# Side-chain swaps in a minibinder against a stress responsive A/B barrel domain

The binder covers a surface where a helical stretch of the target runs alongside several strands, mixing valines and phenylalanines with charged side chains and exposed backbone. The target is a stress responsive A/B barrel domain from Verrucomicrobiota, and the binder is a helical miniprotein of 79 residues.

Target sequence: MMLHSVYFWLDPALTEAQHLEFEAGLRALCSIDVVANGRIGIPATTPSRPVTDHSFHHALFLEFQSVDHHNAYQVHPDHDVFVKTFAPWFRTVRVYDTEFAPTV

Starting binder: SNLPPGSPLDKVFAAKLAKLEAELDRLDAEAKALKSPKARLAVKQKMQDKAEPLLEEAEREGASEEMIIKVEQHAYSFI

In silico complex, binder last:
Amino acid sequence: MMLHSVYFWLDPALTEAQHLEFEAGLRALCSIDVVANGRIGIPATTPSRPVTDHSFHHALFLEFQSVDHHNAYQVHPDHDVFVKTFAPWFRTVRVYDTEFAPTV
Amino acid sequence: SNLPPGSPLDKVFAAKLAKLEAELDRLDAEAKALKSPKARLAVKQKMQDKAEPLLEEAEREGASEEMIIKVEQHAYSFI
């Protein structure tokens, strides 16, 4: 079981309607069949600290049962549509792929 | 600091970007013809590997922010 975590910094000129369109795109990624569980989010309103980065615009969290399921997601047609549609809006993207520790 | 859009340097990078985009279009068509997810993933990795050197060169040489953004968009194959 792994978590694919993606943080997006988008074009600062985007409108509120475009941010809603981006959210809909993220929800479509969560619906891809190899995704075990998906969530989207925005920066939480926690206190500002030197180690806390609230500057991202959107986050995506996809759980996969295996690296093979992750790899199938990366080549899925709906993923290709997302990238082609929204890549012009990206300014910075950070990805963290994490294998969960075994549960006891 | 980055040079303004339309500079001679930006014109050099526009030509390199057009060549990159033609190569990426061929690789994208190859990937779509493959049945195996593993084989398609290998082609997508190759596409990203083609884009990364141009992005590094554009940043190092001080291409305009607009040109760097255009090149960088091709480095987002794995999201």
């Amino acid at each position: 079981m792994m978590l694919h975590s993606v943080y997006f910094w988008l074009d600062p000129a985007l409108t509120e309607a475009q941010h809603l369109e981006f959210e809909a795109g993220l929800r479509a990624l969560c619906s891809i069949d190899v995704v075990a569980n998906g969530r989207i989010g925005i920066p939480a309103t926690t206190p500002s600290r030197p180690v806390t980065d609230h500057s991202f615009h959107h986050a995506l969290f996809l759980e996969f049962q295996s690296v093979d399921h992750h790899n199938a997601y990366q080549v899925h047609p709906d993923h290709d549509v997302f990238v082609k549609t929204f890549a012009p809006w990206f300014r910075t993207v950070r990805v963290y792929d994490t294998e969960f520790a075994p549960t006891v | 600091s980055n040079l303004p859009p339309g500079s001679p340097l930006d014109k050099v990078f526009a030509a390199k970007l057009a060549k990159l985009e033609a190569e990426l279009d061929r690789l994208d068509a190859e990937a779509k013809a493959l049945k195996s997810p593993k084989a398609r993933l290998a082609v997508k990795q190759k596409m990203q590997d083609k884009a990364e050197p141009l992005l590094e060169e554009a940043e190092r040489e001080g291409a305009s922010e607009e040109m760097i953004i255009k090149v960088e968009q091709h480095a987002y194959s794995f999201i």

All structures and outcomes here were computed, and none was checked by experiment. Each design was made from, and compared with, the best one so far, called the reference.

## 1. Leu41 to Arg

Swapping Leu41 to Arg in the binder's second helix greatly reduced predicted binding. Leucine had rested against target Asn71 and Val75, whereas the arginine variant could not be placed reliably. A long, charged side chain probably suits this small, partly nonpolar patch poorly.

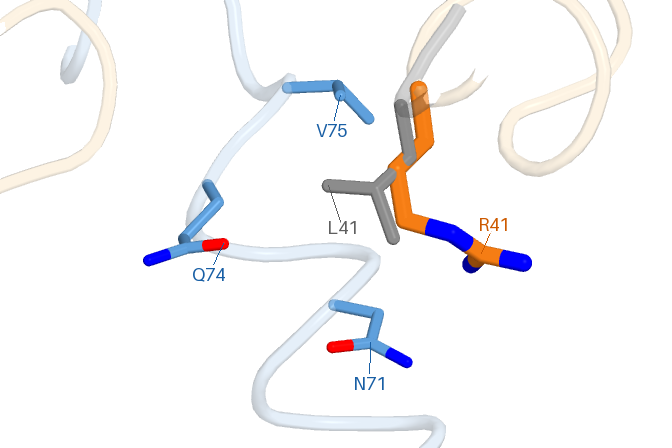
Leu41 to Arg, with the old side chain gray, the new one orange, and target Asn71, Gln74 and Val75 blue. Here and below, any dashes link polar atoms that lie close in one sampled model; the text counts only contacts that most of the models share.

## 2. Ile69 to Tyr, Glu72 to Asp, Gln73 to Leu

With Ile69 to Tyr, Glu72 to Asp and Gln73 to Leu in the third helix, the design ranked lower. Ile69 had leaned on target Arg91, which Glu72 only grazed. Gln73 had covered target Ala87 and Pro88 and hydrogen-bonded to the proline's backbone, as a leucine side chain cannot. The new complex was too uncertain to interpret, and no single swap can be blamed.

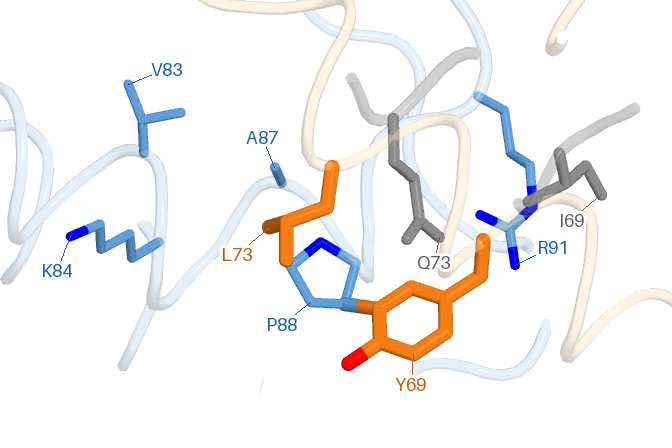
Gln73 to Leu and Ile69 to Tyr, with target Ala87, Pro88 and Arg91.

## 3. Ser77 to Ile

Ser77 to Ile, in the binder's terminal loop, greatly improved predicted binding and gave a new reference. Both residues only brushed target Gln74 and His79, so direct contacts do not explain the gain. Nearby, binder Gln73 and Tyr76 gained hydrogen bonds to the backbone of target Phe90 and Val93, respectively, while binder Ile79 left target Phe8. Isoleucine may have helped seat the loop.

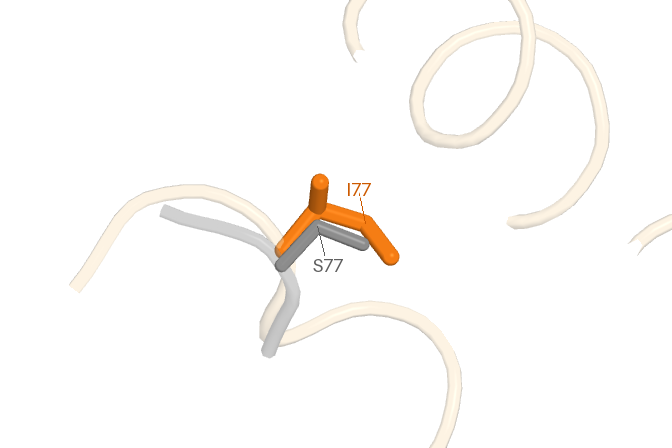
Ser77 to Ile, with no target residue close enough to be drawn.

## 4. Arg40 to Lys, Leu41 to Met, Ile79 to Val

Predicted binding was essentially unchanged by Arg40 to Lys, Leu41 to Met and Ile79 to Val. The conservative second-helix swaps both preserved contact with target Val75. At the binder's terminus, valine stayed against target Phe82 but gave up Val83, Phe90 and Val93, while adding backbone hydrogen bonds to target His4 and Tyr73. Gains and losses may have balanced.

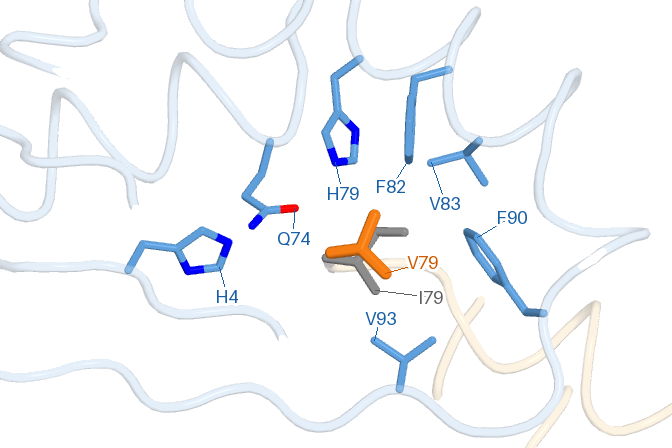
Ile79 to Val, with target His4, Phe82, Val83, Phe90 and Val93.

## 5. Ile79 to Val

On its own, Ile79 to Val ranked about level with the reference, so isoleucine stayed. The shorter side chain again lost target Val83, Phe90 and Val93, but kept Phe82 and reached Phe8. This hydrophobic pocket apparently accepted either branched residue.

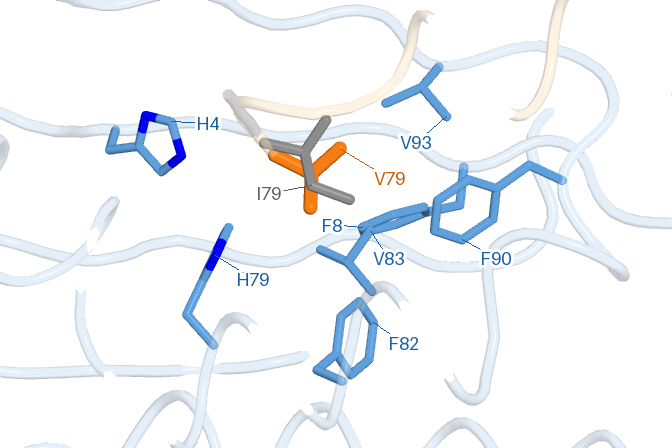
Ile79 to Val among target Phe8, Phe82, Val83, Phe90 and Val93.

## 6. Ala31 to Tyr, Pro37 to Val, Glu72 to Ala

Combining Ala31 to Tyr, Pro37 to Val and Glu72 to Ala, one in each helix, improved predicted binding, and all three were carried forward. Where alanine had lacked a steady partner, Tyr31 lay against target Val75 and Asp80 and hydrogen-bonded to the aspartate. Val37 covered target Asn71, Ala72 and Val75, a patch proline had hardly reached. Binder Ala72 remained peripheral.

Salt bridges also formed from binder Arg40 to target Asp80 and from binder Glu59 to target Arg91, although binder Gln73 lost its hydrogen bonds. Broader coverage around Val75 is a plausible explanation, but the swaps were not tested separately.

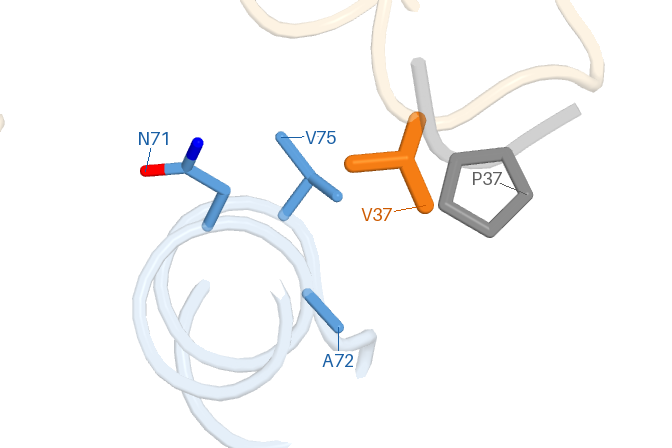
Pro37 to Val beside target Asn71, Ala72 and Val75.

## 7. Tyr76 to Ile

Tyr76 to Ile in the terminal loop left predicted binding about the same. Isoleucine kept target Phe90 and Val93 and lost Thr92, suggesting that nonpolar bulk mattered more than the ring. Binder Glu59 and Glu65 lost their salt bridges to target Arg91 with no evident net cost.

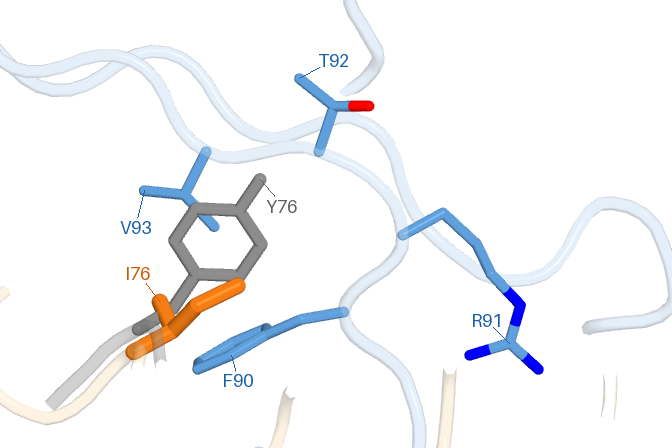
Tyr76 to Ile beside target Phe90, Arg91, Thr92 and Val93.

## 8. Gln73 to Phe

The design carrying Gln73 to Phe in the third helix ranked far lower. Phenylalanine met the same target residues, Ala87 and Pro88. The salt bridges to target Arg91 disappeared, but they had also done so in design 7, so the contacts leave the drop unexplained. A rigid ring may fit here less well than a flexible amide.

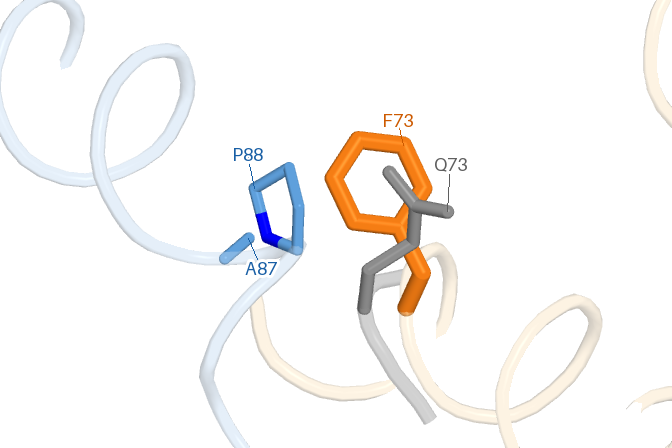
Gln73 to Phe with target Ala87 and Pro88.

## 9. Arg40 to Phe

Changing Arg40 to Phe in the second helix sharply reduced predicted binding. The ring still touched target Val75 but could not reproduce arginine's hydrogen bond to that backbone or its salt bridge to target Asp80. Binder Tyr31 also came off Val75, and binder Lys44 lost its hydrogen bond to target His79, so the ring may have disturbed its neighbours.

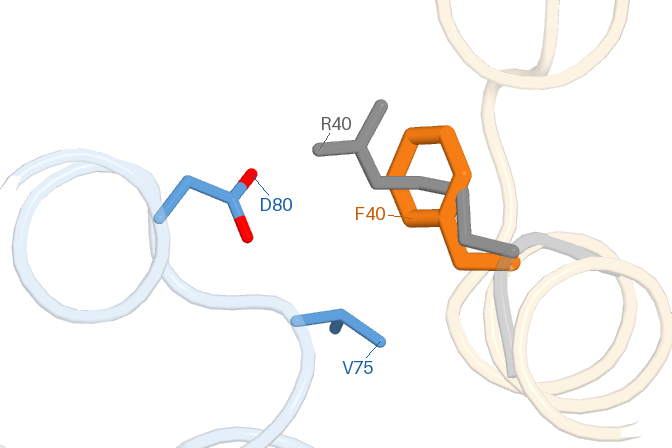
Arg40 to Phe with target Val75 and Asp80.

## 10. Tyr76 to Glu

Predicted binding was reduced by Tyr76 to Glu. Tyrosine had lain across target Phe90, Thr92 and Val93, whereas glutamate merely skimmed Val83, Phe90 and Val93. The changes elsewhere matched those with the tolerated isoleucine, which points to charge replacing hydrophobic packing as the likely cost.

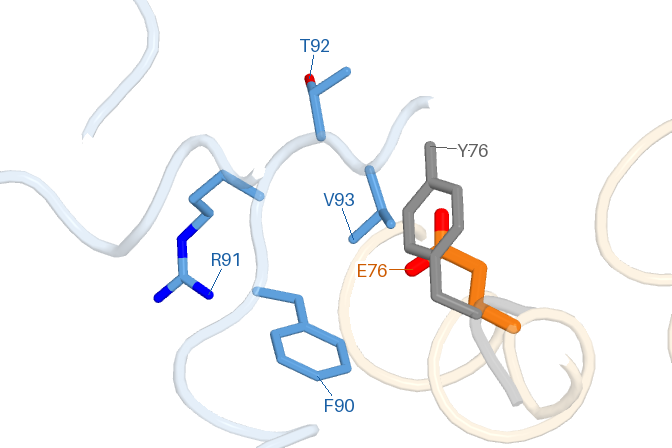
Tyr76 to Glu beside target Phe90, Arg91, Thr92 and Val93.

## 11. Arg40 to Val, Ile68 to Glu, Gln73 to Phe

Together, Arg40 to Val, Ile68 to Glu and Gln73 to Phe ranked far below the reference. Val40 kept target Val75 without arginine's polar contacts, Glu68 lost isoleucine's hold on target Arg91, and Phe73 shifted onto target Val83 and Lys84. Binder Tyr31 also let go of target Val75 and Asp80. Phe73 had been very costly alone, so the other swaps cannot be judged.

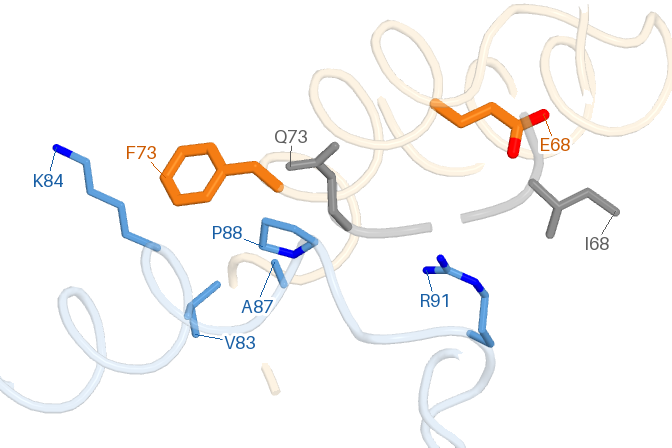
Gln73 to Phe and Ile68 to Glu, with target Val83, Lys84, Ala87, Pro88 and Arg91.

## 12. Ala72 to Val

Ala72 to Val in the binder's third helix reduced predicted binding. Valine pressed against target Phe90 and Arg91, which alanine had scarcely touched, and binder Glu59 and Glu65 lost their bridges to Arg91. Crowding is one possible cause, and valine's weaker preference for helices is another.

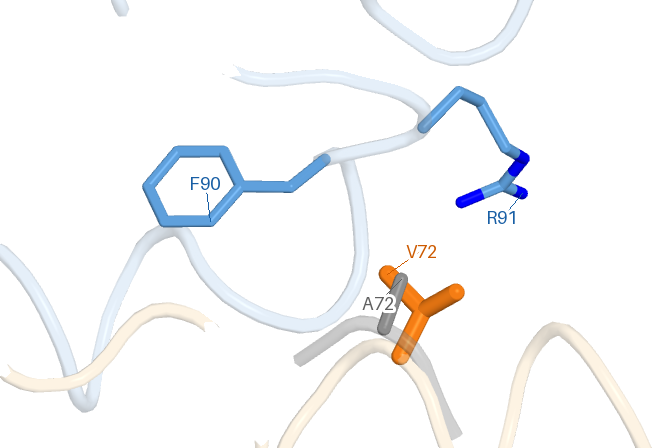
Binder Ala72 to Val beside target Phe90 and Arg91.

## 13. Ile79 to Val

Made on the reference from design 6, Ile79 to Val ranked higher and became the new reference. Valine retained target Phe8, Phe82 and Phe90 and the backbone hydrogen bonds to target Tyr73, Gln74 and His79. It lost target Val83, and binder Lys44 lost its bridge to target Asp80. These contacts do not explain the gain, but the contrast with design 5 suggests that the swap's value depended on the surrounding sequence.

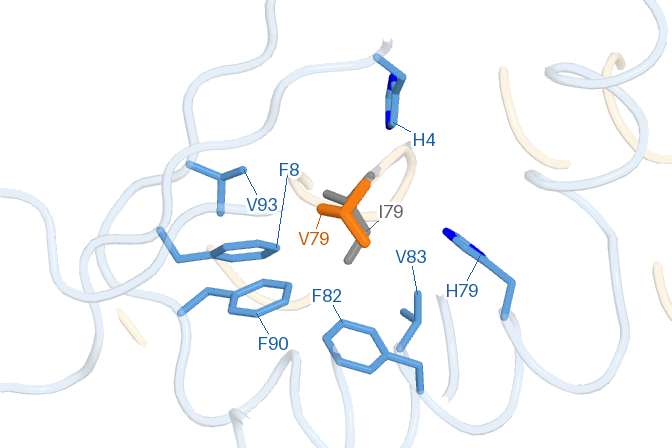
Ile79 to Val among target Phe8, His79, Phe82, Val83 and Phe90.

## 14. Glu52 to Leu

Glu52 to Leu in the second helix made no appreciable difference to the ranking. Neither side chain engaged the target consistently, as expected for a position outside the interface.

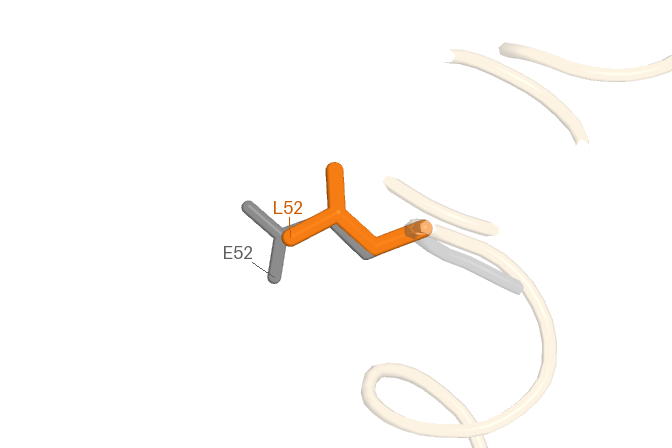
Glu52 to Leu, with no target residue near enough to be shown.

## 15. Ala72 to Gln, Ile77 to Leu, Phe78 to Gln

Predicted binding fell steeply with Ala72 to Gln, Ile77 to Leu and Phe78 to Gln. Gln72 added a hydrogen bond to the backbone of target Phe90, but position 77 loosened from target Val83 and position 78 from target Gln74. Weaker loop packing may have outweighed the new bond, though the effects cannot be separated.

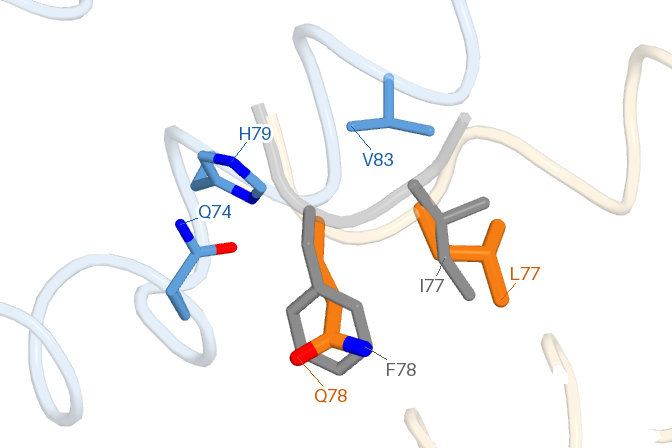
Ile77 to Leu and Phe78 to Gln, with target Gln74, His79 and Val83.

## 16. Arg40 to Ser

After Arg40 to Ser, predicted binding was practically unchanged. Serine stayed against target Val75 while losing arginine's hydrogen bond and salt bridge, and binder Lys44 paired with target Asp80, perhaps compensating. Arginine was therefore dispensable in this setting, which suggests that phenylalanine's earlier penalty came from its bulk or shape.

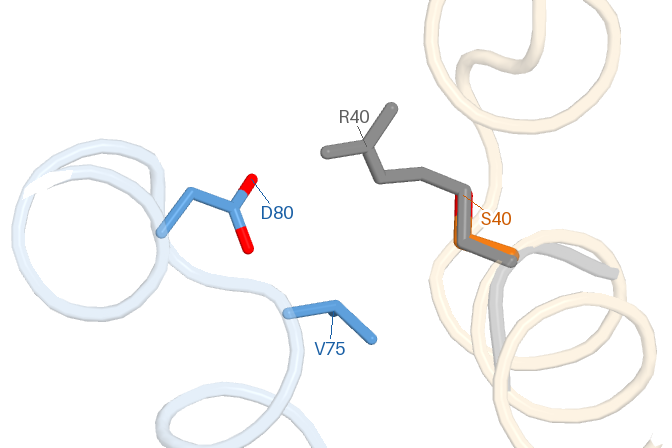
Arg40 to Ser with target Val75 and Asp80.

## 17. Glu59 to Gln, Tyr76 to Arg, Ile77 to Tyr

The combination of Glu59 to Gln, Tyr76 to Arg and Ile77 to Tyr ranked lower. Gln59, in the second helix, traded a salt bridge for packing against target Arg91 and a hydrogen bond to the Phe90 backbone. Tyr77 spread from target Val83 onto Ala87 and Phe90, but Arg76 abandoned target Phe90, Thr92 and Val93. That echoes glutamate at position 76, although arginine was not tested alone.

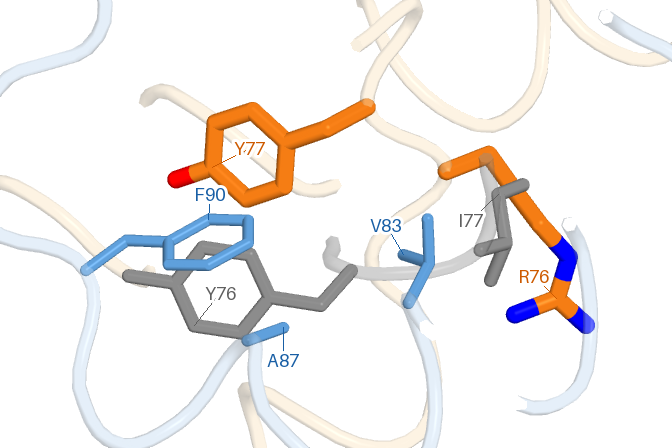
Tyr76 to Arg and Ile77 to Tyr, with the old binder laid onto the new pose beside target Val83, Ala87 and Phe90.

## 18. Ile69 to Asn, Ile77 to Lys, Val79 to Leu

Ile69 to Asn, Ile77 to Lys and Val79 to Leu jointly caused a large reduction in predicted binding. Asn69 hydrogen-bonded to target Arg91 but lost Asp11, and Lys77 made only glancing contact with target Val83. Leu79 stayed in the pocket and also reached target Val93, while the bridges to Arg91 broke. Replacing two isoleucines with polar residues may have been costly, but leucine could also have contributed.

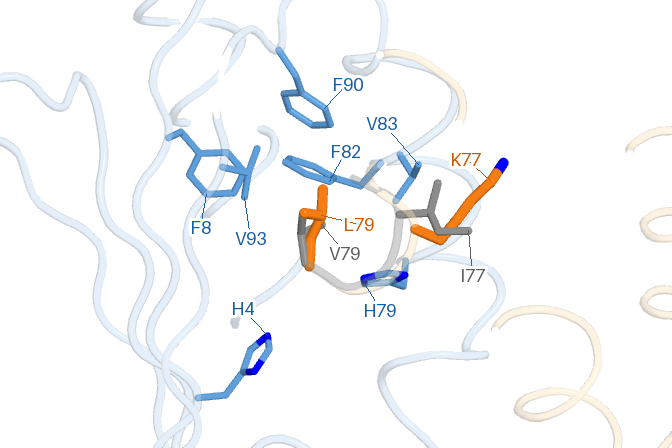
Val79 to Leu and Ile77 to Lys, with target Phe8, Phe82, Val83, Phe90 and Val93.

## 19. Val37 to Ser

Val37 to Ser in the second helix ranked alongside the reference and was not kept. Serine gave up valine's packing against target Asn71, Ala72 and Val75, only grazing the last. That contact therefore seems to have contributed little here.

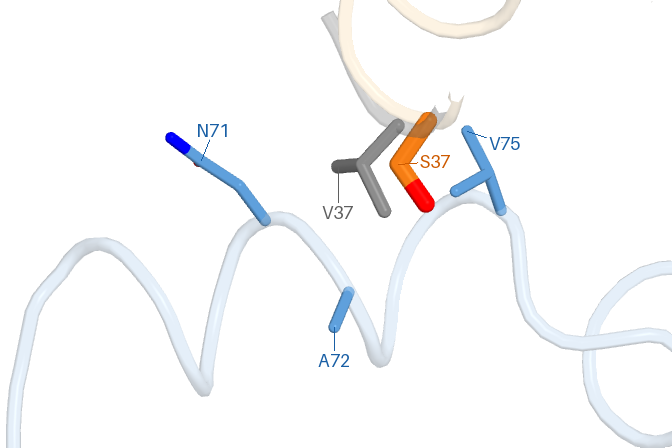
Val37 to Ser beside target Asn71, Ala72 and Val75.

## What the target wants

The best overall was design 13, which ranked far above the start and carried Ala31 to Tyr, Pro37 to Val, Glu72 to Ala, Ser77 to Ile and Ile79 to Val.

Final binder: SNLPPGSPLDKVFAAKLAKLEAELDRLDAEYKALKSVKARLAVKQKMQDKAEPLLEEAEREGASEEMIIKVAQHAYIFV

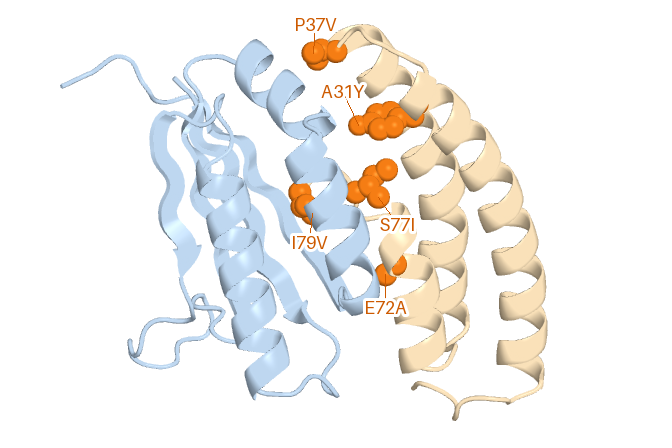
The final complex, with the target pale blue, the binder pale orange and the side chains that differ from the start as orange spheres.

The predictions favor a hydrophobic terminal loop on the binder. Isoleucine at 77, finally resting on target Val83, gave the largest gain from a single swap. Position 76 suits tyrosine or isoleucine against target Phe90 and Val93. At 79, valine matched or bettered isoleucine in the pocket of target Phe8, Phe82 and Phe90, with backbone hydrogen bonds anchoring the chain end.

Around target Val75 and Asp80, the favored design has Tyr31 and Leu41, while binder positions 37 and 40 each tolerate serine. In the third helix, the predictions favor a small alanine at 72 and glutamine at 73, with Ile68 and Ile69 retained against target Arg91, though those two were never varied alone. They argue against arginine at 41, charge at 76, phenylalanine at 40 or 73, and valine at 72.